Biochemist: The target is a bacterial four helix bundle protein.

Target sequence: MMQAKFEDLEIYQLAERLSDLVWDIVIKWDSFSRNTVGKQYVEAVDSVGSNISEGYGRGSFPDRSRFAKISRGSLFETVHWTKKSQRRNLLTDKEFNDIFEIIDILLPKLSSYINYLDENSKKKKSK

Starting minibinder sequence: ERLDLRELFPPEYFDPELVERFVRENIRGAAEDDGESLVVEFPDDAAASSFFAFYFREFAKRQ

Predicted starting complex, target first:
């Protein structure tokens, strides 16, 4: 194991900060917005961290990479809902910028993690 | 850090012209585009984060 637990991964910590930020924003929305956009938004952003943690518990590098790629897909879904929320006037400019500040850091770091896992998968497979 | 941006981005978020513009303006390295991969080598984490900040802002103007 590279780390004692997934909570020590920087990408997991960033994903959880993003989840908490989105939650704190969405919980303040009116009931209609929470039950439509908000539901999808929270589900997408929470999946970023949950897939990182699930992959970390897997034994093989290909499985870990697969879940990390699912996490990256959820991060792009979070981008989708962030943009839609702004277009629907559900986010202030500051909230929008704060959200993207995390995404802009998380996305490249998550992608580097995937590269690491994929490189280790290649080392186990001869060419 | 090397990132394959064609692999990273879903097709609906990918614009190679936007990538090339940022790389030429802000990074001495070139993007390596062979049609299957578009690999960019970022000198540090700050350069990567700056690219994604630029990219998402420019991409948002399209919608």
């Amino acid at each position: 194991m590279m780390q004692a637990k997934f909570e020590d991964l920087e990408i997991y910590q960033l994903a959880e900060r993003l989840s908490d930020l989105v939650w704190d924003i969405v919980i303040k929305w009116d009931s209609f917005s929470r039950n439509t956009v908000g539901k999808q938004y929270v589900e997408a952003v929470d999946s970023v961290g949950s897939n990182i943690s699930e992959g970390y518990g897997r034994g093989s590098f290909p499985d870990r990479s697969r879940f990390a790629k699912i996490s990256r897909g959820s991060l792009f879904e979070t981008v989708h809902w962030t943009k839609k929320s702004q277009r629907r006037n559900l986010l202030t400019d500051k909230e929008f910028n704060d959200i993207f500040e995390i995404i802009d850091i998380l996305l490249p770091k998550l992608s580097s993690y995937i590269n690491y896992l994929d490189e280790n998968s290649k080392k186990k497979k001869s060419k | 850090e090397r990132l394959d941006l064609r692999e990273l981005f879903p097709p609906e978020y990918f614009d190679p012209e936007l990538v090339e513009r940022f790389v030429r303006e802000n990074i001495r390295g070139a993007a390596e585009d062979d049609g299957e991969s578009l690999v960019v080598e970022f000198p540090d984490d700050a350069a990567a984060s700056s690219f994604f900040a630029f990219y998402f802002r420019e991409f948002a103007k399209r919608q």

Structural biologist: Every structure and binding outcome here is a computed prediction, not a measurement.

Biochemist: The first variant is p.Phe59Leu, in the binder's second helix, where phenylalanine grazes target Lys83. What happens?

Structural biologist: It is a far poorer predicted binder than the starting design, which stays the reference. No reliable bound arrangement emerges, and such a marginal contact doesn't explain why.

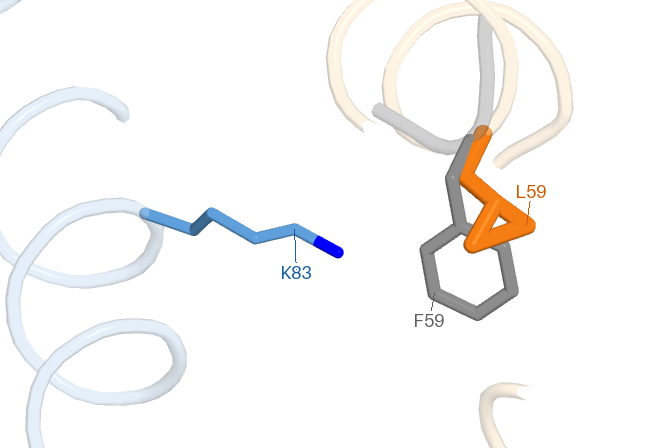
The p.Phe59Leu swap, overlaid on the reference pose near target Lys83, with the old side chain gray, the new one orange and target residues blue. The close-ups each come from a single predicted structure, whose polar contacts are dashed; the description keeps to bonds found in a majority of the models.

Biochemist: What about p.Glu7Phe, p.Ala48Asp and p.Phe52Met? The binder's loop residue Glu7 forms a salt bridge with target Arg72. In its second helix, Ala48 meets target Pro108, and Phe52 meets target Asp104, Leu107 and Pro108.

Structural biologist: The predicted effect is strongly negative, with no convincing complex. Losing the charge pair, placing a carboxylate against proline and removing an aromatic ring could each contribute.

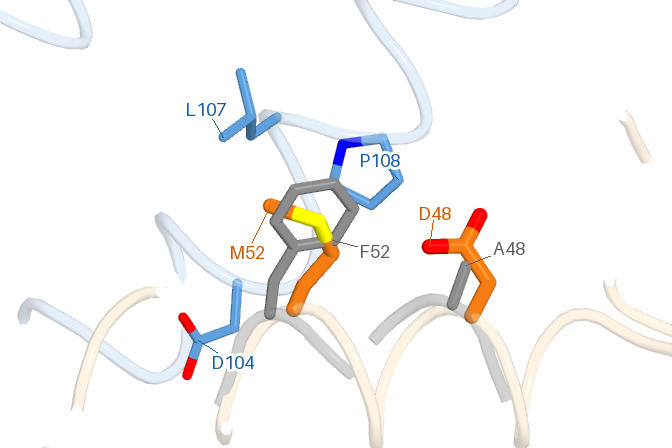
The p.Phe52Met and p.Ala48Asp swaps, overlaid on the reference pose near target Asp104, Leu107 and Pro108.

Biochemist: And p.Phe56Ile? That second-helix phenylalanine nestles against target Phe76, Val79, Phe100 and Leu107.

Structural biologist: This is predicted to be severely damaging, leaving the binder's placement uncertain. Isoleucine is hydrophobic too, but its shorter, branched shape probably cannot cover this broad patch.

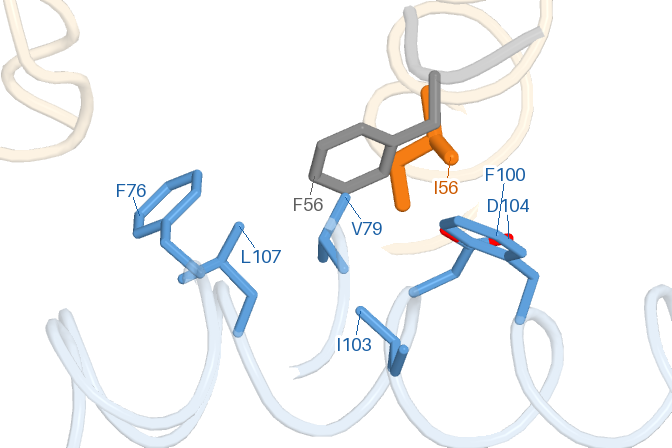
The p.Phe56Ile swap, overlaid on the reference pose among target Phe76, Val79, Phe100 and Leu107.

Biochemist: Take p.Glu1Met with p.Ala53Gly. Binder Glu1, in the first strand, touches and hydrogen-bonds to target Ser112, while binder Ala53, in the second helix, rests on target Asp104.

Structural biologist: The modelled interface improves, and this variant becomes the reference. Binder Met1 lies against target Pro108 and Ser112, while binder Gly53 only brushes target Asp104. Binder Tyr13 gains a hydrogen bond to the backbone of target Phe76, and binder Phe52 loses contact with target Asp104. Methionine plausibly suits the nonpolar proline ring, but either swap could be responsible.

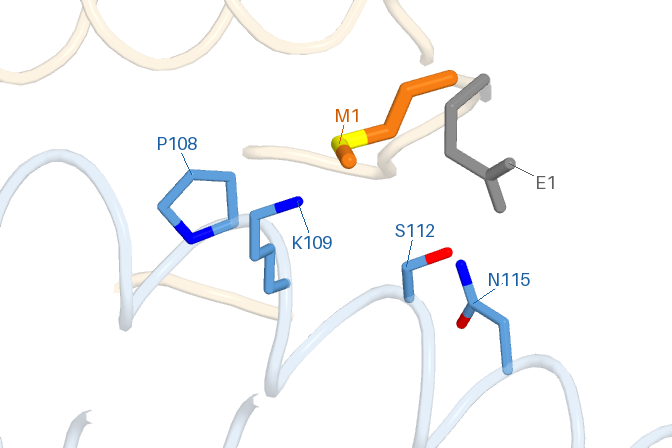
The p.Glu1Met swap beside target Pro108 and Ser112.

Biochemist: How does p.Phe59Leu fare on this reference? The phenylalanine still just skims target Lys83.

Structural biologist: Here it is predicted to be advantageous, and it joins the reference. Leucine skims the same lysine. Binder Phe52 regains target Asp104, and binder Tyr13 loses its new hydrogen bond. These contacts don't explain the reversal, but the swap's effect evidently depends on the surrounding sequence.

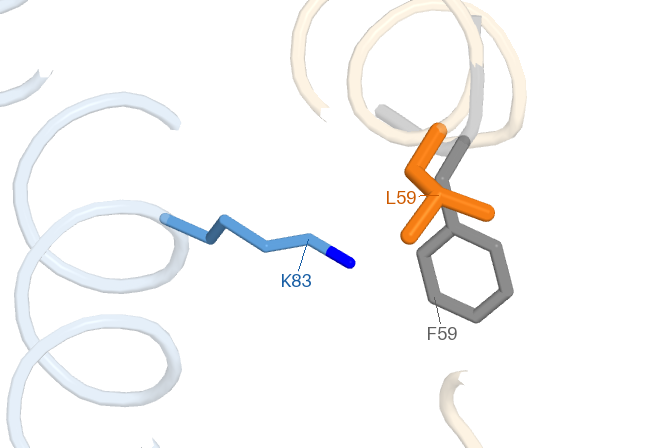
The p.Phe59Leu swap beside target Lys83.

Biochemist: Next come p.Leu8Val and p.Ser50Ala. The binder's loop residue Leu8 touches target Phe76, Leu107 and Ser111; its helical Ser50 has no persistent target contact.

Structural biologist: The pair is predicted to be tolerated, with about no change, so the reference stands. Binder Val8 reaches only target Leu107, and binder Phe52 loses target Asp104. A smaller hydrophobic side chain seems sufficient in this part of the loop.

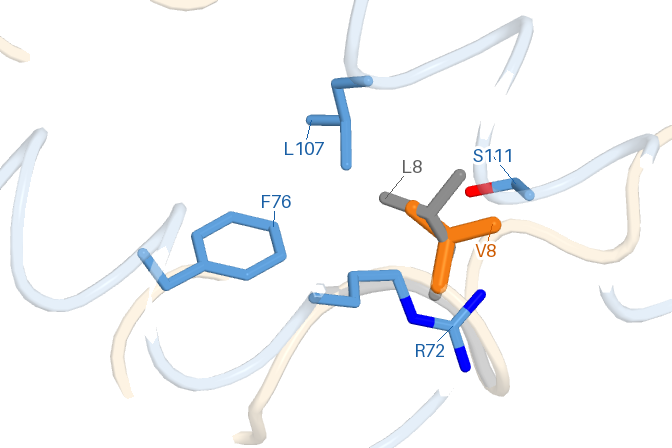
The p.Leu8Val swap near target Phe76, Leu107 and Ser111.

Biochemist: Suppose the loop takes p.Glu7Arg, p.Leu8His and p.Phe9Val. The glutamate pairs with target Arg72, the leucine meets target Phe76, Leu107 and Ser111, and the phenylalanine leans on target Phe76.

Structural biologist: That variant is expected to be a much weaker binder, and it finds no dependable position. Arginine may repel target Arg72, while the other swaps could erode the loop's hydrophobic packing.

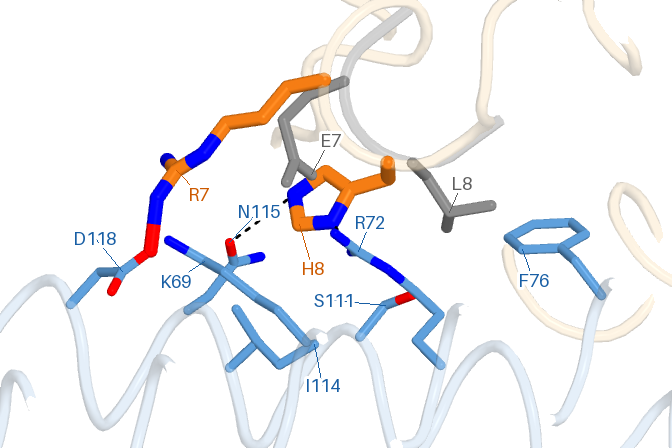
The p.Leu8His and p.Glu7Arg swaps near target Arg72, Phe76 and Ser111.

Biochemist: What of p.Phe9Asn with p.Phe56Tyr? Both old rings contact target Phe76, and binder Phe56 also covers the patch around target Val79, Phe100 and Leu107.

Structural biologist: The modelled interface deteriorates sharply, leaving no trustworthy arrangement. Both swaps bring polar groups to a greasy surface, where burying them is probably costly.

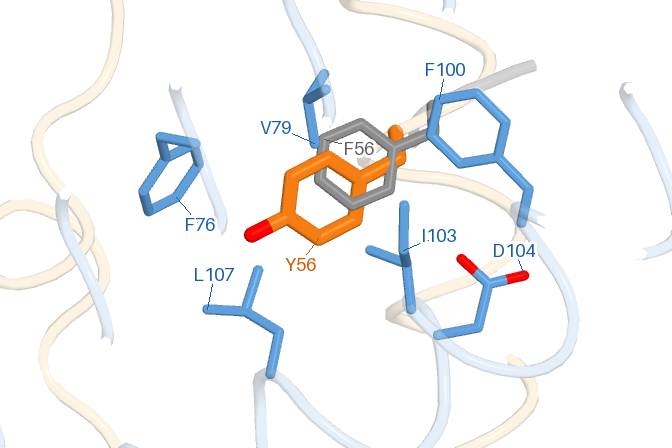
The p.Phe56Tyr swap, overlaid on the reference pose among target Phe76, Val79, Phe100 and Leu107.

Biochemist: Consider p.Glu7Met, p.Phe9Leu and p.Phe52Trp. On the target, the glutamate pairs with Arg72, the loop phenylalanine touches Phe76, and the helical one touches Asp104, Leu107 and Pro108.

Structural biologist: Together they give a far poorer predicted binder with no well-defined complex. Hydrophobicity alone appears insufficient: methionine cannot form the salt bridge, leucine lacks a flat ring, and tryptophan may be too bulky.

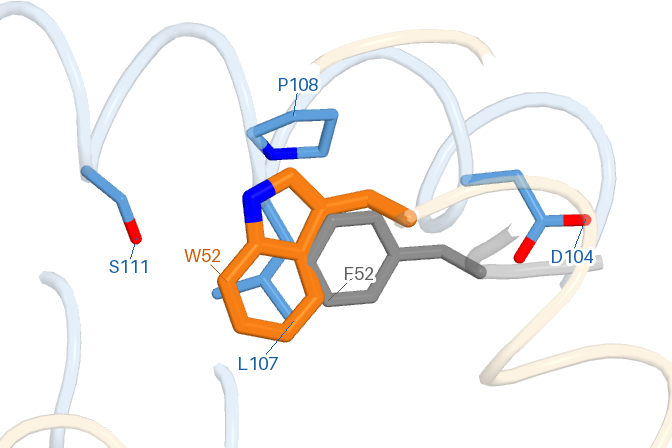
The p.Phe52Trp swap beside target Asp104, Leu107 and Pro108.

Biochemist: And p.Leu8Phe with p.Gln63Tyr? Binder Leu8 sits against target Phe76, Leu107 and Ser111, while the binder's terminal Gln63 hardly reaches target Arg87.

Structural biologist: The predicted effect is very negative, and the binder cannot be placed reliably. Crowding by the larger ring in the loop is plausible, although the terminal swap may also matter.

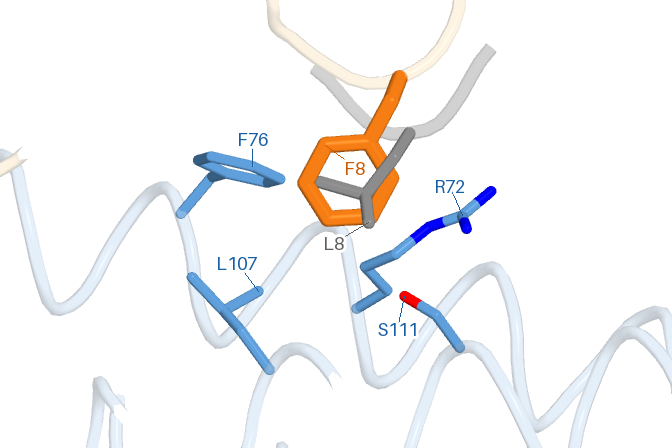
The p.Leu8Phe swap near target Phe76, Leu107 and Ser111.

Biochemist: Now p.Leu8Val and p.Ser50Ala come with p.Gly29Val. The leucine contacts target Phe76, Leu107 and Ser111; neither the serine nor the glycine, a loop residue, steadily touches the target.

Structural biologist: This is expected to be a stronger binder, and all three swaps enter the reference. Binder Val8 touches only target Leu107, while binder Ser49 loses a hydrogen bond to the backbone of target Asp104 and its packing against target Ile105. Since the other two swaps are neutral together, p.Gly29Val appears to make the difference. Binder Val29 has no steady target contact, so the benefit may be indirect, perhaps through a less flexible loop.

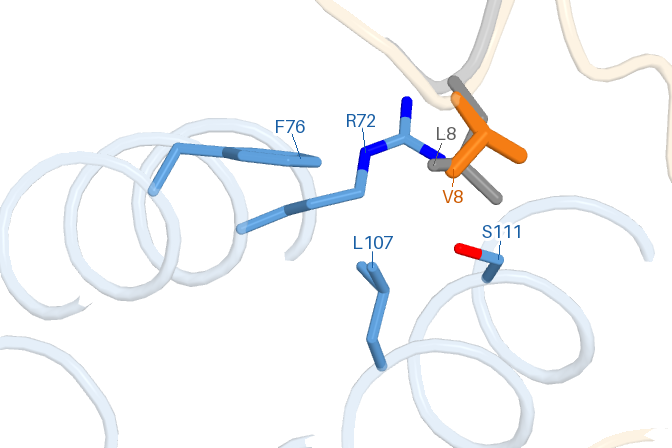
The p.Leu8Val swap with target Arg72, Phe76, Leu107 and Ser111.

Biochemist: What follows from p.Ser49Leu and p.Phe52Tyr in the second helix? The serine now lightly touches target Asp104 and Ile105, and the phenylalanine rests on target Asp104, Leu107 and Pro108.

Structural biologist: They are predicted to be highly damaging, with no credible bound arrangement. The added hydroxyl may lack room or a partner, or leucine may crowd the helix against the target.

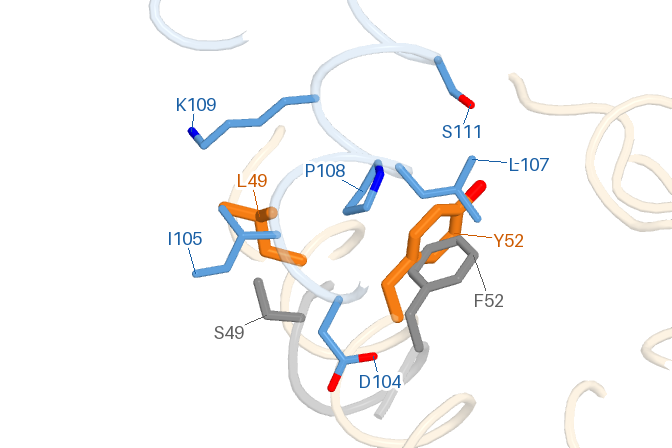
The p.Phe52Tyr and p.Ser49Leu swaps near target Asp104, Ile105, Leu107 and Pro108.

Biochemist: How about p.Val8Glu alone, where the loop valine contacts target Leu107?

Structural biologist: It is a much poorer predicted binder, without a reliable placement. A charge against the target's leucine is probably unfavorable, whereas valine and leucine both offer it a nonpolar surface.

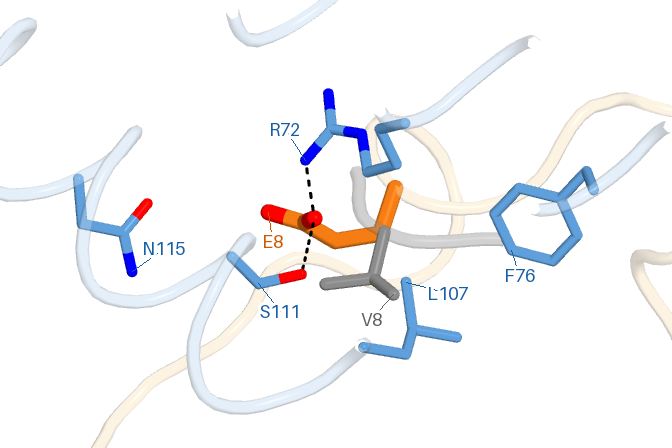
The p.Val8Glu swap near target Arg72, Phe76 and Leu107.

Biochemist: Take p.Leu38Val, p.Ser49Arg and p.Phe51His. Binder Ser49 brushes target Asp104 and Ile105. Binder Leu38, in the third strand, and Phe51, in the second helix, make no lasting target contact.

Structural biologist: The modelled interface deteriorates greatly. Binder Arg49 lies against target Ile105, and the other new residues still lack steady contacts. Binder Ala48 loses target Pro108, and binder Phe52 loses target Asp104. The arginine may displace the helix, or the other swaps may loosen the fold supporting it.

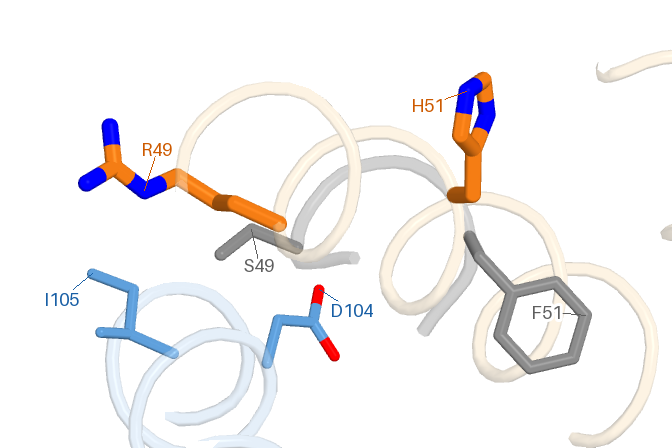
The p.Ser49Arg and p.Phe51His swaps with target Asp104 and Ile105.

Biochemist: What about p.Val8Phe, p.Phe9Val and p.Ala48Ile? The old residues touch target Leu107, Phe76 and Pro108, respectively.

Structural biologist: A far weaker binder is expected, and no convincing complex forms. Two snug positions gain bulk while another loses its ring, which probably spoils the fit even though all remain hydrophobic.

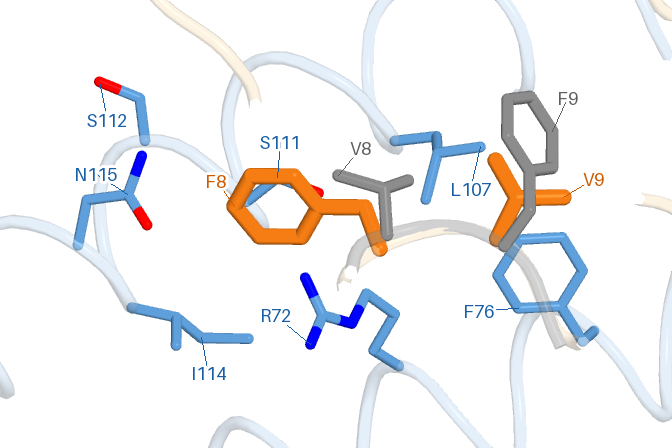
The p.Val8Phe and p.Phe9Val swaps, overlaid on the reference pose near target Phe76 and Leu107.

Biochemist: And p.Val8Glu together with p.Phe52Met? Both old residues meet target Leu107, and the phenylalanine also meets target Asp104 and Pro108.

Structural biologist: The predicted effect is strongly negative, with the binding geometry unresolved. The glutamate swap does that by itself, so this says little about methionine except that it offers no rescue.

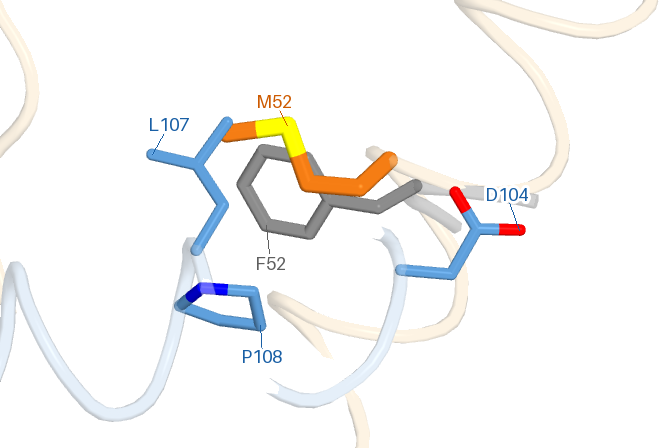
The p.Phe52Met swap beside target Asp104, Leu107 and Pro108.

Biochemist: Consider p.Met1Leu with p.Gly53Arg. The methionine lies on target Pro108 and Ser112, and the glycine grazes target Asp104.

Structural biologist: This variant is a poorer predicted binder. Binder Leu1 keeps target Ser112 but loses Pro108, while binder Arg53 rests against target Asp104 with no salt bridge evident. Methionine's reach may matter, or arginine may be too large there.

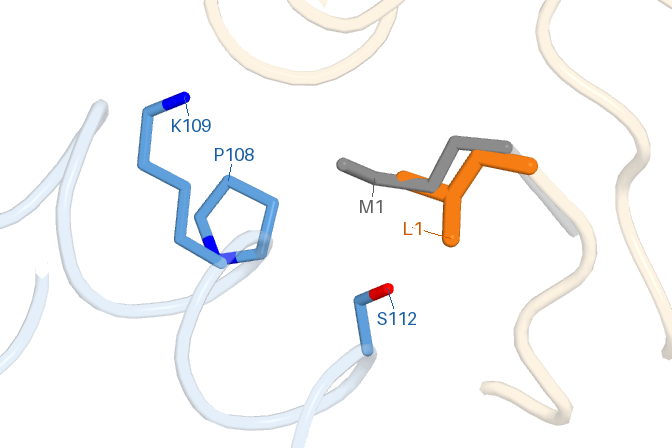
The p.Met1Leu swap near target Pro108, Lys109 and Ser112.

Biochemist: What happens with p.Met1Arg, p.Leu3Ala and p.Ser49Pro? In the binder's first strand, Met1 contacts target Pro108 and Ser112, and Leu3 contacts target Pro108 and Ser111. Binder Ser49 skims target Asp104 and Ile105.

Structural biologist: The combination is predicted to be severely damaging, and the binder has no dependable placement. The strand probably loses its nonpolar cover over target Pro108, and the new proline may distort the binder's helix.

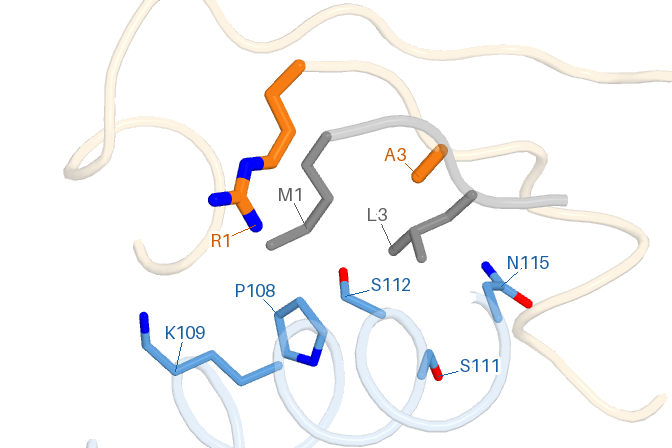
The p.Met1Arg and p.Leu3Ala swaps near target Pro108, Ser111 and Ser112.

Biochemist: And p.Tyr13Val? That loop tyrosine leans on target Phe76 and Val79.

Structural biologist: It is expected to be a weaker binder. Binder Val13 keeps target Phe76 but loses Val79, while binder Ser49 gains a hydrogen bond to the backbone of target Asp104. Valine seems too short to span the surface that tyrosine covers.

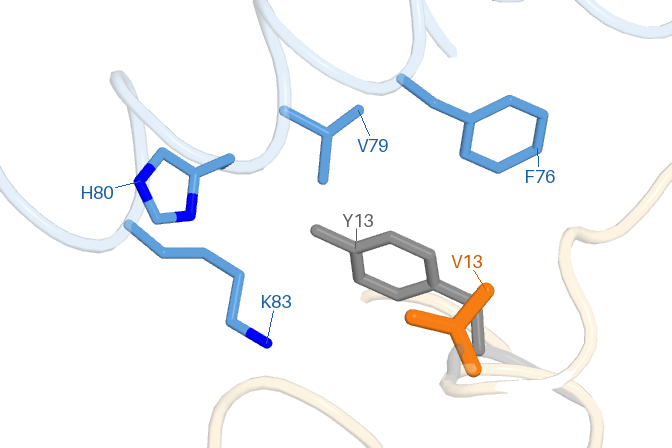
The p.Tyr13Val swap near target Phe76, Val79, His80 and Lys83.

Biochemist: Which design ranks best overall?

Structural biologist: The reference carrying p.Glu1Met, p.Leu8Val, p.Gly29Val, p.Ser50Ala, p.Ala53Gly and p.Phe59Leu. It is a far better predicted binder than the start, with a confidently modelled interface.

Its sequence: MRLDLREVFPPEYFDPELVERFVRENIRVAAEDDGESLVVEFPDDAAASAFFGFYFRELAKRQ

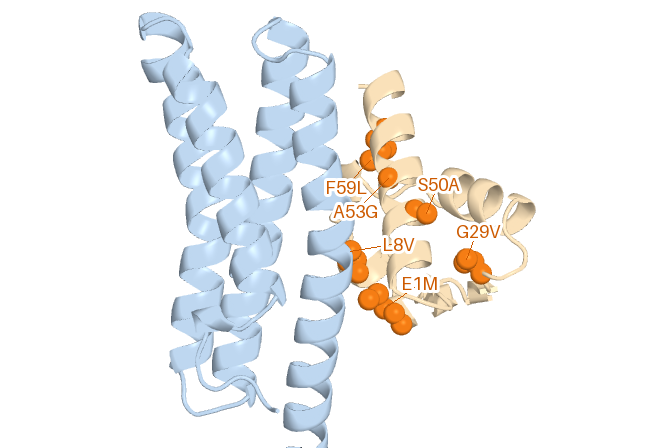
The whole final complex, with the target pale blue, the binder pale orange and side chains that differ from the start as orange spheres.

Biochemist: So what does this target want from a binder?

Structural biologist: The predictions favor closely fitted hydrophobic side chains over the target's Phe76, Val79, Leu107 and Pro108. Binder Phe56 is central, reaching target Phe76, Val79, Phe100, Ile103 and Leu107, and isoleucine is no substitute. Binder Phe9, Pro10 and Tyr13 gather around target Phe76, with tyrosine preferred to valine at position 13. Binder position 8 suits valine or leucine against target Leu107. Binder Met1, Leu3, Ala48 and Phe52 surround target Pro108.

Polar contacts frame that surface: binder Glu7 and Asp45 form salt bridges with target Arg72 and Lys109, respectively, and binder Arg2 makes a backbone hydrogen bond with target Asn115. Away from the main contacts, the predictions favor binder Val29 and, once Met1 and Gly53 are present, Leu59.

They argue against a negative charge at binder position 8 and against trading the rings at 13 and 56 for smaller, branched side chains. Replacing binder Glu7, Phe9 or Phe52, or adding bulk at positions 8, 48, 49 or 53, also looks unfavorable, though that evidence comes only from combined swaps.